Engineer: This site on putative host specificity protein A poses a mixed chemical problem. A binder has to meet an exposed strand edge, a patch of nonpolar side chains and several nearby charges, all at once.

The target sequence is: MMLIGPHYRRAGDLPLIGEADTLGFIRSSFKPSLHLQGFATSEAYVKNAMRMVQMQNRWEVYVYDDALNPVAVAHYALSDDIHHGKVAVPVTVLVMPEHRNSKEVSRLLTSGIKQAVAYLGCSLYYKVKHISPTVQQHILRKM

The starting minibinder, 64 residues long, is: MLTEKQKKYIQEIIDLINKDAGKKGAAKVTRDDDGTFTLNIFAAITQKTFKEALKIQNKLQKAN

Computed backbone of the complex, before any changes:
């Protein structure tokens, strides 16, 4: 397993790993119970997610396996939080299904996220947990 | 301790990325406590350079 990044991209730039691999993450993240509450189809979800991952100035982090496949991604951006001021927020955090319970992938991804938060110049960042299709938990962390 | 082969791969990665970025300090390679190598990239680079750097990083990890 290898940690790649943090790598800076401007709004409008494709992700570092390219369009095809980014679409692979997005497609693997589709959950009918979550995404079909608003989107009519999986294609509509994929199109919107691909657009949104390119919308912000951001720092990108990736985990790769020994076969050179990307297995995890995190994109973090600067936000101006009404309660806390400047906070680093996740644009996307995705782990390929076969690696979602991997301690090694989780450790590497967390290390990369903290580096991205540092390059954003933030002392505070959010971690987002998806509790259910209708409940998201936003947990504020200090550096 | 880094081997000469590992030092060579690390230098190849750094030189490749610095050349594409047009500046020094565009990459750093570190080894953590359990022997995993991390590649940090601090500048914009092309997809071609990224793919080449990834191949060298994999060789570095296999040489560990």
């Amino acid at each position: 397993m290898m940690l790649i990044g943090p790598h800076y991209r401007r709004a409008g730039d494709l992700p570092l790993i390219g369009e095809a691999d980014t679409l692979g993450f997005i497609r693997s993240s589709f959950k009918p119970s979550l995404h079909l509450q608003g989107f009519a189809t999986s294609e509509a979800y994929v199109k919107n997610a691909m657009r949104m991952v390119q919308m912000q100035n951001r720092w990108e982090v990736y985990v790769y396996d020994d076969a050179l496949n990307p297995v995890a991604v995190a994109h973090y951006a600067l936000s101006d939080d009404i309660h806390h001021g400047k906070v680093a927020v996740p644009v996307t955090v995705l782990v390929m299904p076969e690696h979602r319970n991997s301690k090694e992938v989780s450790r590497l991804l967390t290390s990369g996220i903290k580096q991205a938060v540092a390059y954003l110049g933030c002392s505070l960042y959010y971690k987002v947990k998806h509790i259910s299709p209708t409940v998201q938990q936003h947990i504020l962390r200090k550096m | 301790m880094l081997t000469e082969k590992q030092k060579k791969y690390i230098q190849e990665i750094i030189d490749l990325i610095n050349k594409d970025a047009g500046k020094k300090g565009a990459a750093k390679v570190t080894r953590d406590d359990d022997g995993t190598f991390t590649l940090n990239i601090f500048a914009a680079i092309t997809q071609k350079t990224f793919k080449e750097a990834l191949k060298i990083q994999n060789k570095l990890q296999k040489a560990n």

How do they fit together?

Analyst: All structures and binding effects here are computed, not measured. The binder's second strand pairs with the target's strand edge, where binder Leu39 makes backbone hydrogen bonds to target Leu3 and Gly5. The binder's second helix covers target Met2, Ile4, Leu16, Ile17, Tyr64 and Leu68. Binder Asp32 and Asp34 form salt bridges with target Arg107.

Engineer: Does the L54H mutant enhance binding to the target?

Analyst: No, it sharply reduces predicted binding. Binder Leu54, on the second helix, rests against target Ile4, Tyr64 and Leu68. With histidine there, no reliable bound arrangement emerges. A polar ring is probably costly to bury among those nonpolar groups. Leucine stays.

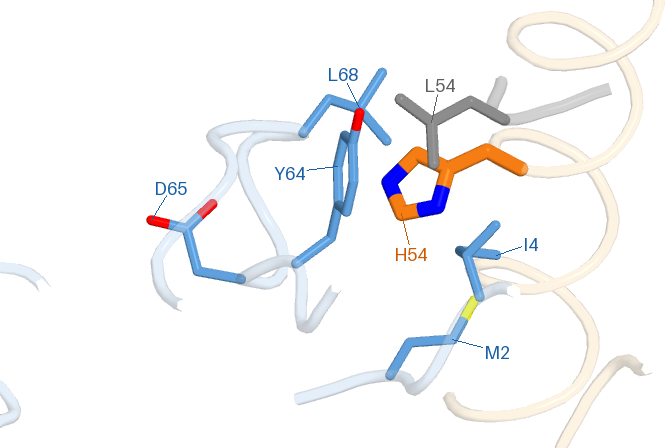
L54H is shown near target Ile4, Tyr64 and Leu68, with the old side chain gray, the new one orange and target residues blue. Only one of the repeated predictions is pictured each time, with dashes for its possible hydrogen bonds; the text counts only contacts that most of the models share.

Engineer: Consider K62I. Does it raise, lower or preserve binding?

Analyst: It roughly preserves it, by prediction. Binder Lys62, near the end of the second helix, only grazes target Asp66, and isoleucine makes no lasting contact. Little changes at the interface, and the starting design remains the reference.

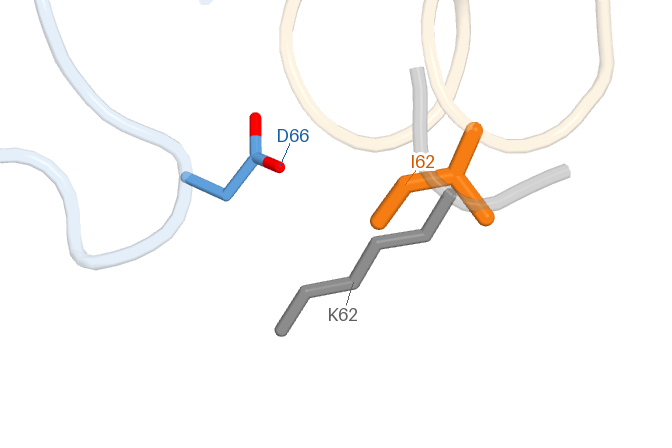
K62I is shown with target Asp66.

Engineer: Up, down or flat: binding after L39F?

Analyst: Down, in the prediction. Besides pairing through its backbone, binder Leu39 sets its side chain against target Ile4. The phenylalanine mutant cannot be placed on the target with confidence, so I can only infer that the ring is too bulky for this spot.

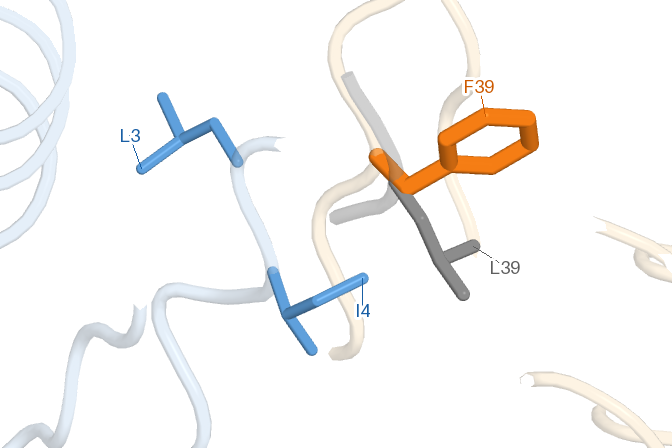
The L39F mutant is laid onto the earlier design's pose beside target Leu3 and Ile4.

Engineer: After Q57L, does the binder hold the target more or less avidly?

Analyst: Far more avidly, the prediction suggests. Binder Gln57, on the second helix, lies against target Met2, and leucine keeps that partner. A hydrocarbon side chain likely suits methionine better than an amide that must shed water. Elsewhere, binder Phe37 gains backbone pairing with target Leu3, binder Thr36 hydrogen-bonds to target Arg107, and binder Ile41 reaches target Leu16, although binder Asn40 loses its bond to target Gln115. This becomes the best design so far.

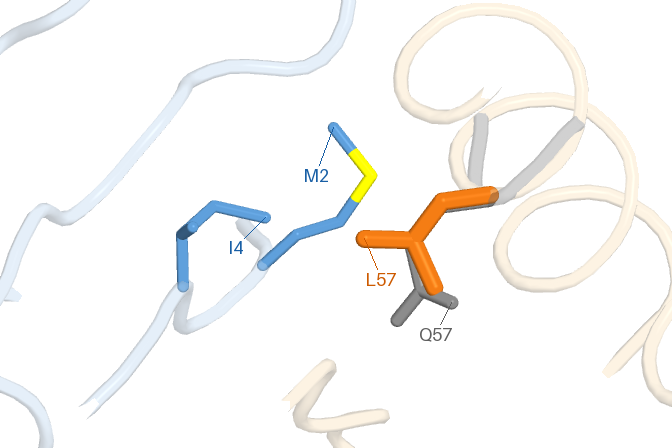
Q57L is shown with target Met2 and Ile4.

Engineer: Does adding Q61I to that design enhance binding?

Analyst: No, it reduces predicted binding. Binder Gln61, a helical turn further along, also touches target Met2, as does isoleucine. However, binder Asn58 loses contact with that methionine, binder Ile41 leaves target Leu16, and binder Gln47 moves its hydrogen bond from the backbone of target Leu16 to that of Ile17. The branched side chain may nudge the helix out of position. Glutamine stays.

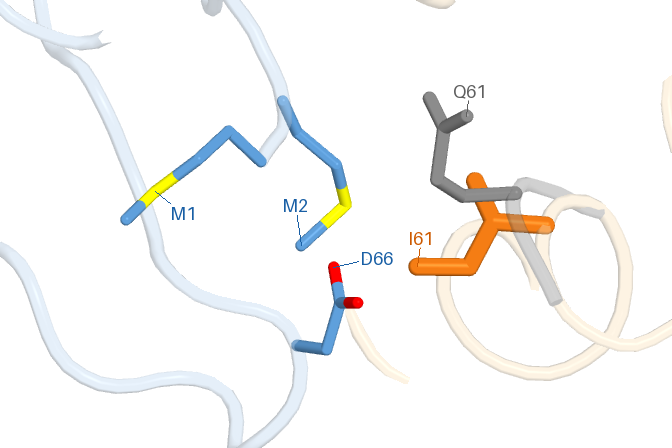
Q61I is shown with target Met1, Met2 and Asp66.

Engineer: Consider K62N. Is binding raised, lowered or preserved?

Analyst: Lowered, as modelled. The glancing contact with target Asp66 disappears, along with the contacts that binder Thr36, Phe37 and Ile41 gain with Q57L. Isoleucine gives up the same glancing contact harmlessly in the starting design, so that loss is an unlikely cause. Asparagine's poor fit to helices may matter more.

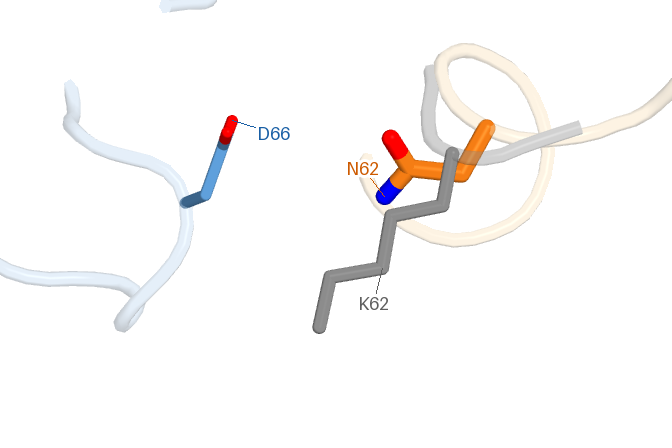
K62N is shown with target Asp66.

Engineer: Is binding up, down or flat after L39Y?

Analyst: Far down, by prediction. Tyrosine keeps leucine's backbone bonds and its contact with target Ile4, but the surroundings rearrange. Binder Ile41 loses a backbone bond to target His7 while binder Ala43 gains one, and binder Asp34 and Thr36 each give up a contact with target Arg107. The other gains do not compensate. As with phenylalanine, a ring seems hard to accommodate.

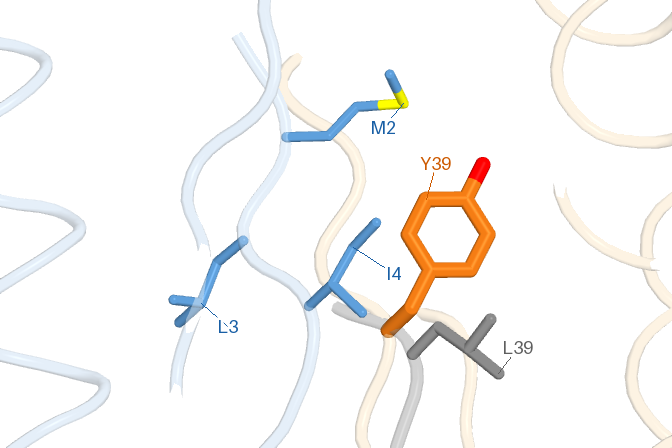
L39Y is shown with target Met2, Leu3 and Ile4.

Engineer: After F50L, is binding more or less avid?

Analyst: Much less avid, as computed. Binder Phe50 extends from the second helix across target Ile4, Leu16, Ile17 and Tyr64. Leucine reaches only Leu16, and the backbone pairing of binder Phe37 with target Leu3 also goes. Being nonpolar is apparently not enough here, where the broad ring bridges separate parts of the target surface.

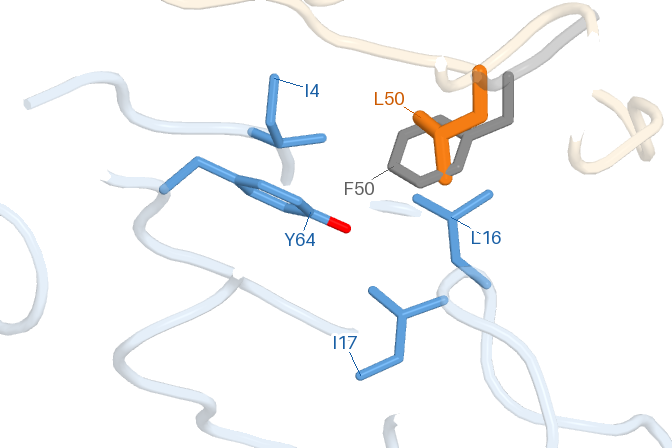
F50L is shown with target Ile4, Leu16, Ile17 and Tyr64.

Engineer: Does the T36M mutant bind better?

Analyst: No, it is predicted to bind far worse. Binder Thr36, on the second strand, hydrogen-bonds to target Arg107 and nestles against Leu108. Methionine abandons both for target Met1, and neighboring binder Phe37 loses its backbone pairing. Threonine's compact combination of hydroxyl and methyl probably suits a spot with both charged and nonpolar neighbors. The best design so far still carries only Q57L.

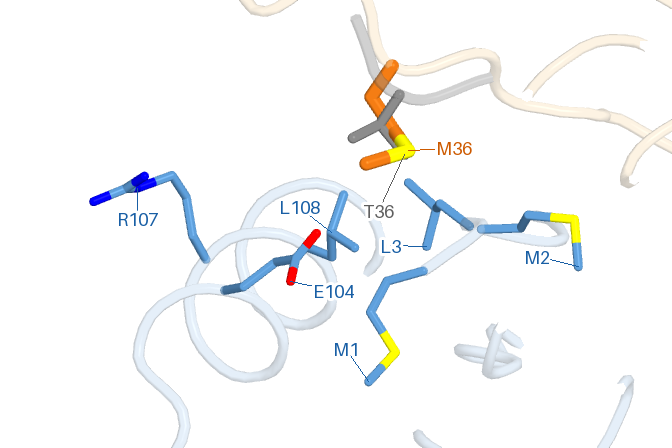
T36M is shown with target residues including Met1, Leu3, Arg107 and Leu108.

Engineer: Take D34Y. Does it raise, lower or preserve binding?

Analyst: It raises predicted binding. Binder Asp34, in a loop, both touches target Arg107 and forms a salt bridge with it. Tyrosine gives up the salt bridge but still lies against the arginine. Aromatic rings can interact favorably with arginine's flat, charged end and cost less to dehydrate than carboxylates, which may explain the gain. It comes even though binder Thr36 loses its bond to that arginine and binder Ile41 leaves target Leu16. D34Y/Q57L is carried forward.

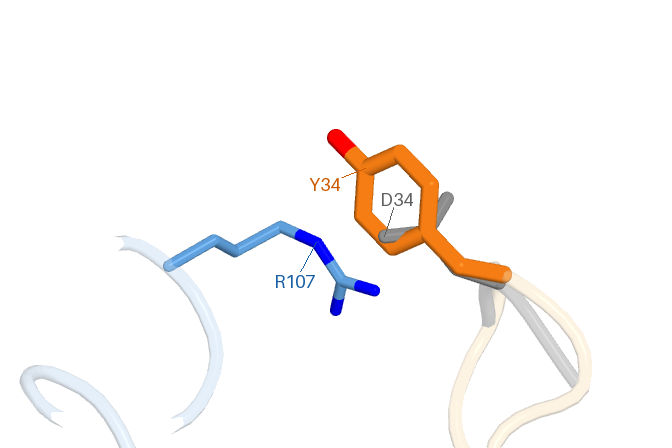
D34Y is shown with target Arg107.

Engineer: Up, down or flat after I41N?

Analyst: Down, as modelled. Binder Ile41, on the second strand, leans on target His7 and makes a backbone hydrogen bond with it. Asparagine instead touches and hydrogen-bonds to target Tyr119, while binder Asn40 loses its bond to target Gly5. The new polar contact seems a poor trade for the original fit along the strand.

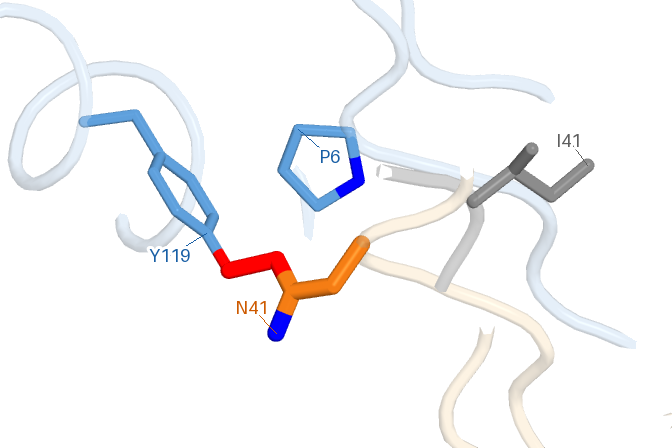
I41N is shown near target Pro6 and Tyr119, with the old binder laid onto the new pose.

Engineer: With I41E instead, does it bind more or less avidly?

Analyst: Far less avidly, the prediction indicates. Glutamate loses isoleucine's contacts with target His7 and merely brushes target Pro6. It brings a charge without finding a partner, which may be why it fares worse than asparagine. Isoleucine stays.

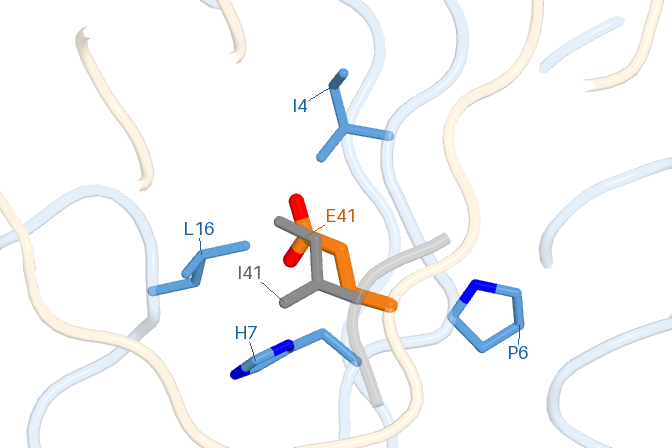
I41E is shown with target Ile4, Pro6, His7 and Leu16.

Engineer: Does N40Q enhance binding?

Analyst: Yes, it greatly enhances predicted binding. Binder Asn40, on the second strand, hydrogen-bonds to the backbone of target Gly5. Glutamine lies across target Gly5, Pro6 and Tyr119, hydrogen-bonding to the proline's backbone and to the tyrosine. The extra methylene apparently brings the amide within reach of better partners. Binder Thr36 and Ile41 regain their contacts with target Arg107 and Leu16, while binder Phe42 and Leu54 release target Tyr119 and Leu68, respectively. D34Y/N40Q/Q57L is now the best design so far.

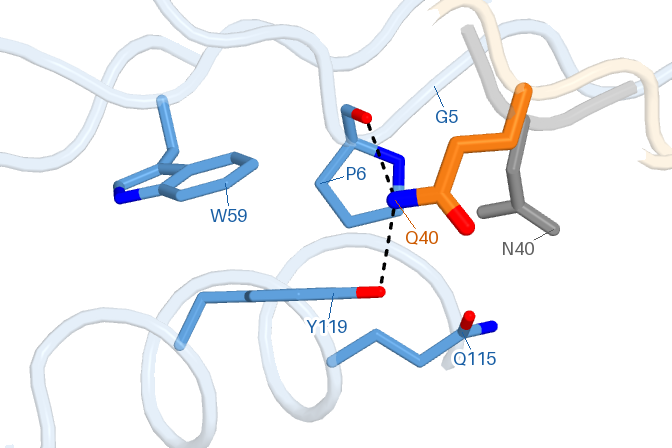
N40Q is shown with target residues including Gly5, Pro6 and Tyr119.

Engineer: Consider F37R. Does binding rise, fall or hold?

Analyst: It is predicted to fall. Binder Phe37 pairs with target Leu3 through its backbone, and arginine does the same, so the direct contacts do not explain the result. Binder Thr36 loses its bond to target Arg107, and binder Ile41 leaves target Leu16. Perhaps the phenylalanine supports the binder's own fold.

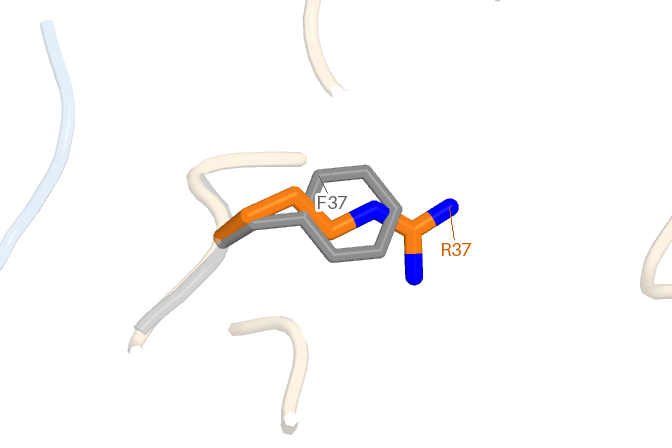
F37R is shown with no target residue close enough to draw.

Engineer: Up, down or flat: binding after A43R?

Analyst: Down, by prediction. Binder Ala43, in the loop after the second strand, only skims target His7, and so does arginine. Nothing else changes in the contacts, which leaves the decline unexplained. Alanine stays.

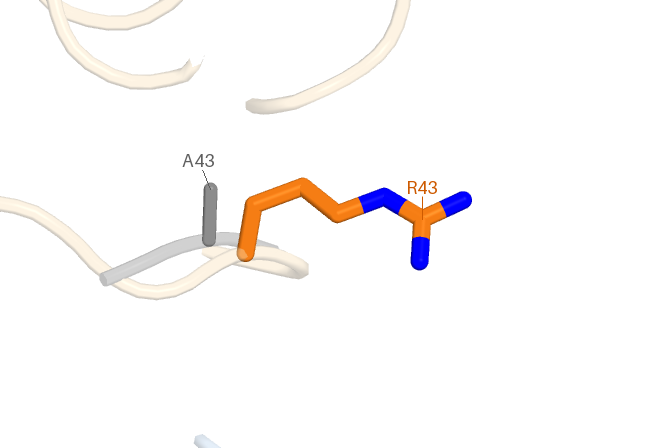
A43R is shown without target residues, as none lies near enough.

Engineer: After Q40S, does the binder bind more or less avidly?

Analyst: Less avidly, as computed. Serine falls back on a hydrogen bond to the backbone of target Gly5, much like asparagine, and seems too short to reach glutamine's partners, target Pro6 and Tyr119. Binder Phe42 and Leu54 recover their earlier contacts, but that does not make up the difference.

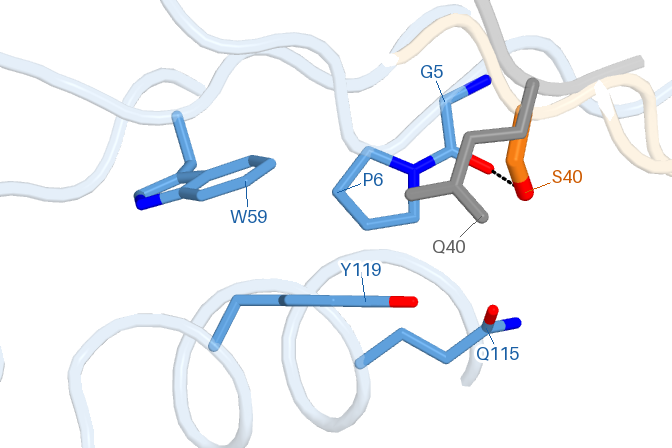
Q40S is shown with target residues including Gly5, Pro6 and Tyr119.

Engineer: Does Q40T improve on the glutamine?

Analyst: No, it reduces predicted binding. Threonine bonds to the backbone of target Gly5 and touches both Gly5 and Pro6, but it misses target Tyr119 and the hydrogen bond to Pro6. Together with asparagine and serine, it suggests that reach matters as well as polarity. Glutamine stays.

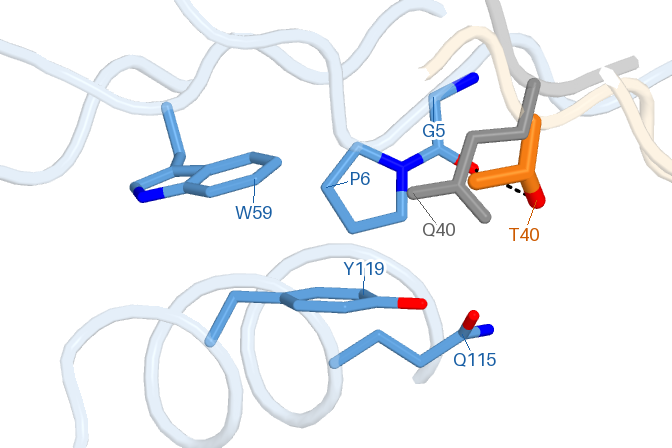
Q40T is shown with target residues including Gly5, Pro6 and Tyr119.

Engineer: Take K55V. Does it raise, lower or preserve binding?

Analyst: It preserves it, near enough, in the prediction. Binder Lys55, on the second helix, rests on target Leu68, and valine does likewise. Lysine's hydrocarbon stem probably already supplies what this contact needs. The substitution is not carried forward.

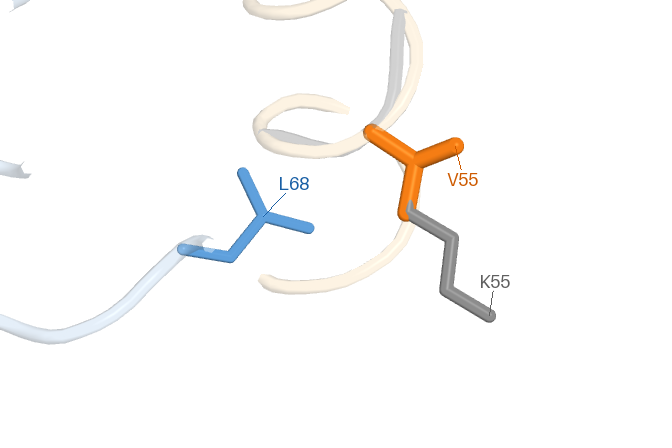
K55V is shown with target Leu68.

Engineer: Is binding up, down or flat with L39S?

Analyst: Steeply down, by prediction, and no dependable bound pose appears. Serine could in principle make the same backbone bonds to target Leu3 and Gly5, but it lacks leucine's nonpolar bulk against target Ile4. Given the aromatic mutants too, this position seems to need a nonpolar side chain of about leucine's size.

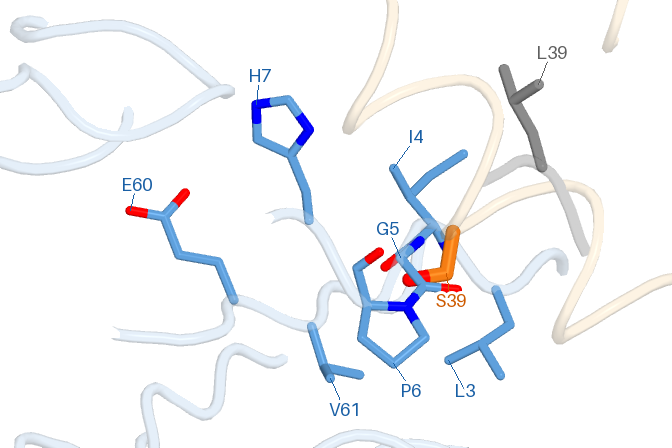
The L39S mutant is laid onto the earlier design's pose near target residues including Leu3, Ile4 and Gly5.

Engineer: Which design ranks best overall?

Analyst: D34Y/N40Q/Q57L, which has a confidently modelled interface and is predicted to bind far better than the start.

Its sequence is: MLTEKQKKYIQEIIDLINKDAGKKGAAKVTRDDYGTFTLQIFAAITQKTFKEALKILNKLQKAN

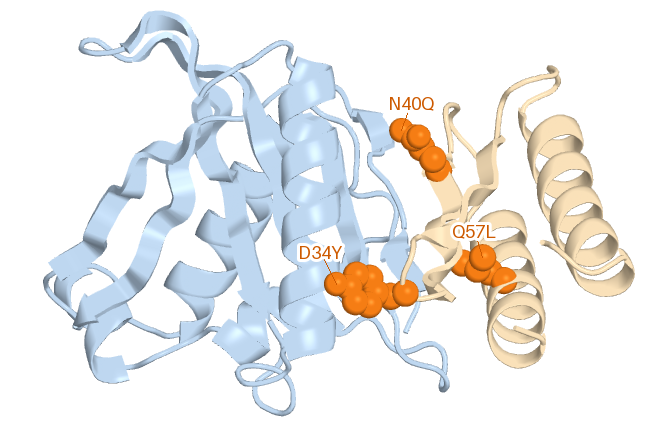
The whole final complex shows the target in pale blue, the binder in pale orange and the side chains changed by D34Y/N40Q/Q57L as orange spheres.

Engineer: So what does this target want from a binder?

Analyst: The predictions favor a strand paired with target Leu3 and Gly5 through the backbone of binder Phe37 and Leu39. Along that binder strand, they favor a compact threonine at 36, phenylalanine at 37, a snug leucine at 39, a glutamine at 40 long enough to reach target Pro6 and Tyr119, and a nonpolar isoleucine at 41. In the preceding loop, tyrosine at 34 is preferred over aspartate against target Arg107.

On the binder's helix, they favor nonpolar cover: a broad ring at 50, leucine at 54 against target Ile4 and Tyr64, and leucine at 57 against target Met2. Binder position 55 tolerates valine, and 62 tolerates isoleucine.

They disfavor rings or serine at binder position 39, polar replacements at 41 and 54, smaller side chains at 40 and 50, methionine at 36, arginine at 37 or 43, isoleucine at 61 and asparagine at 62. Added nonpolar bulk is expected to help only where its shape fits the target surface.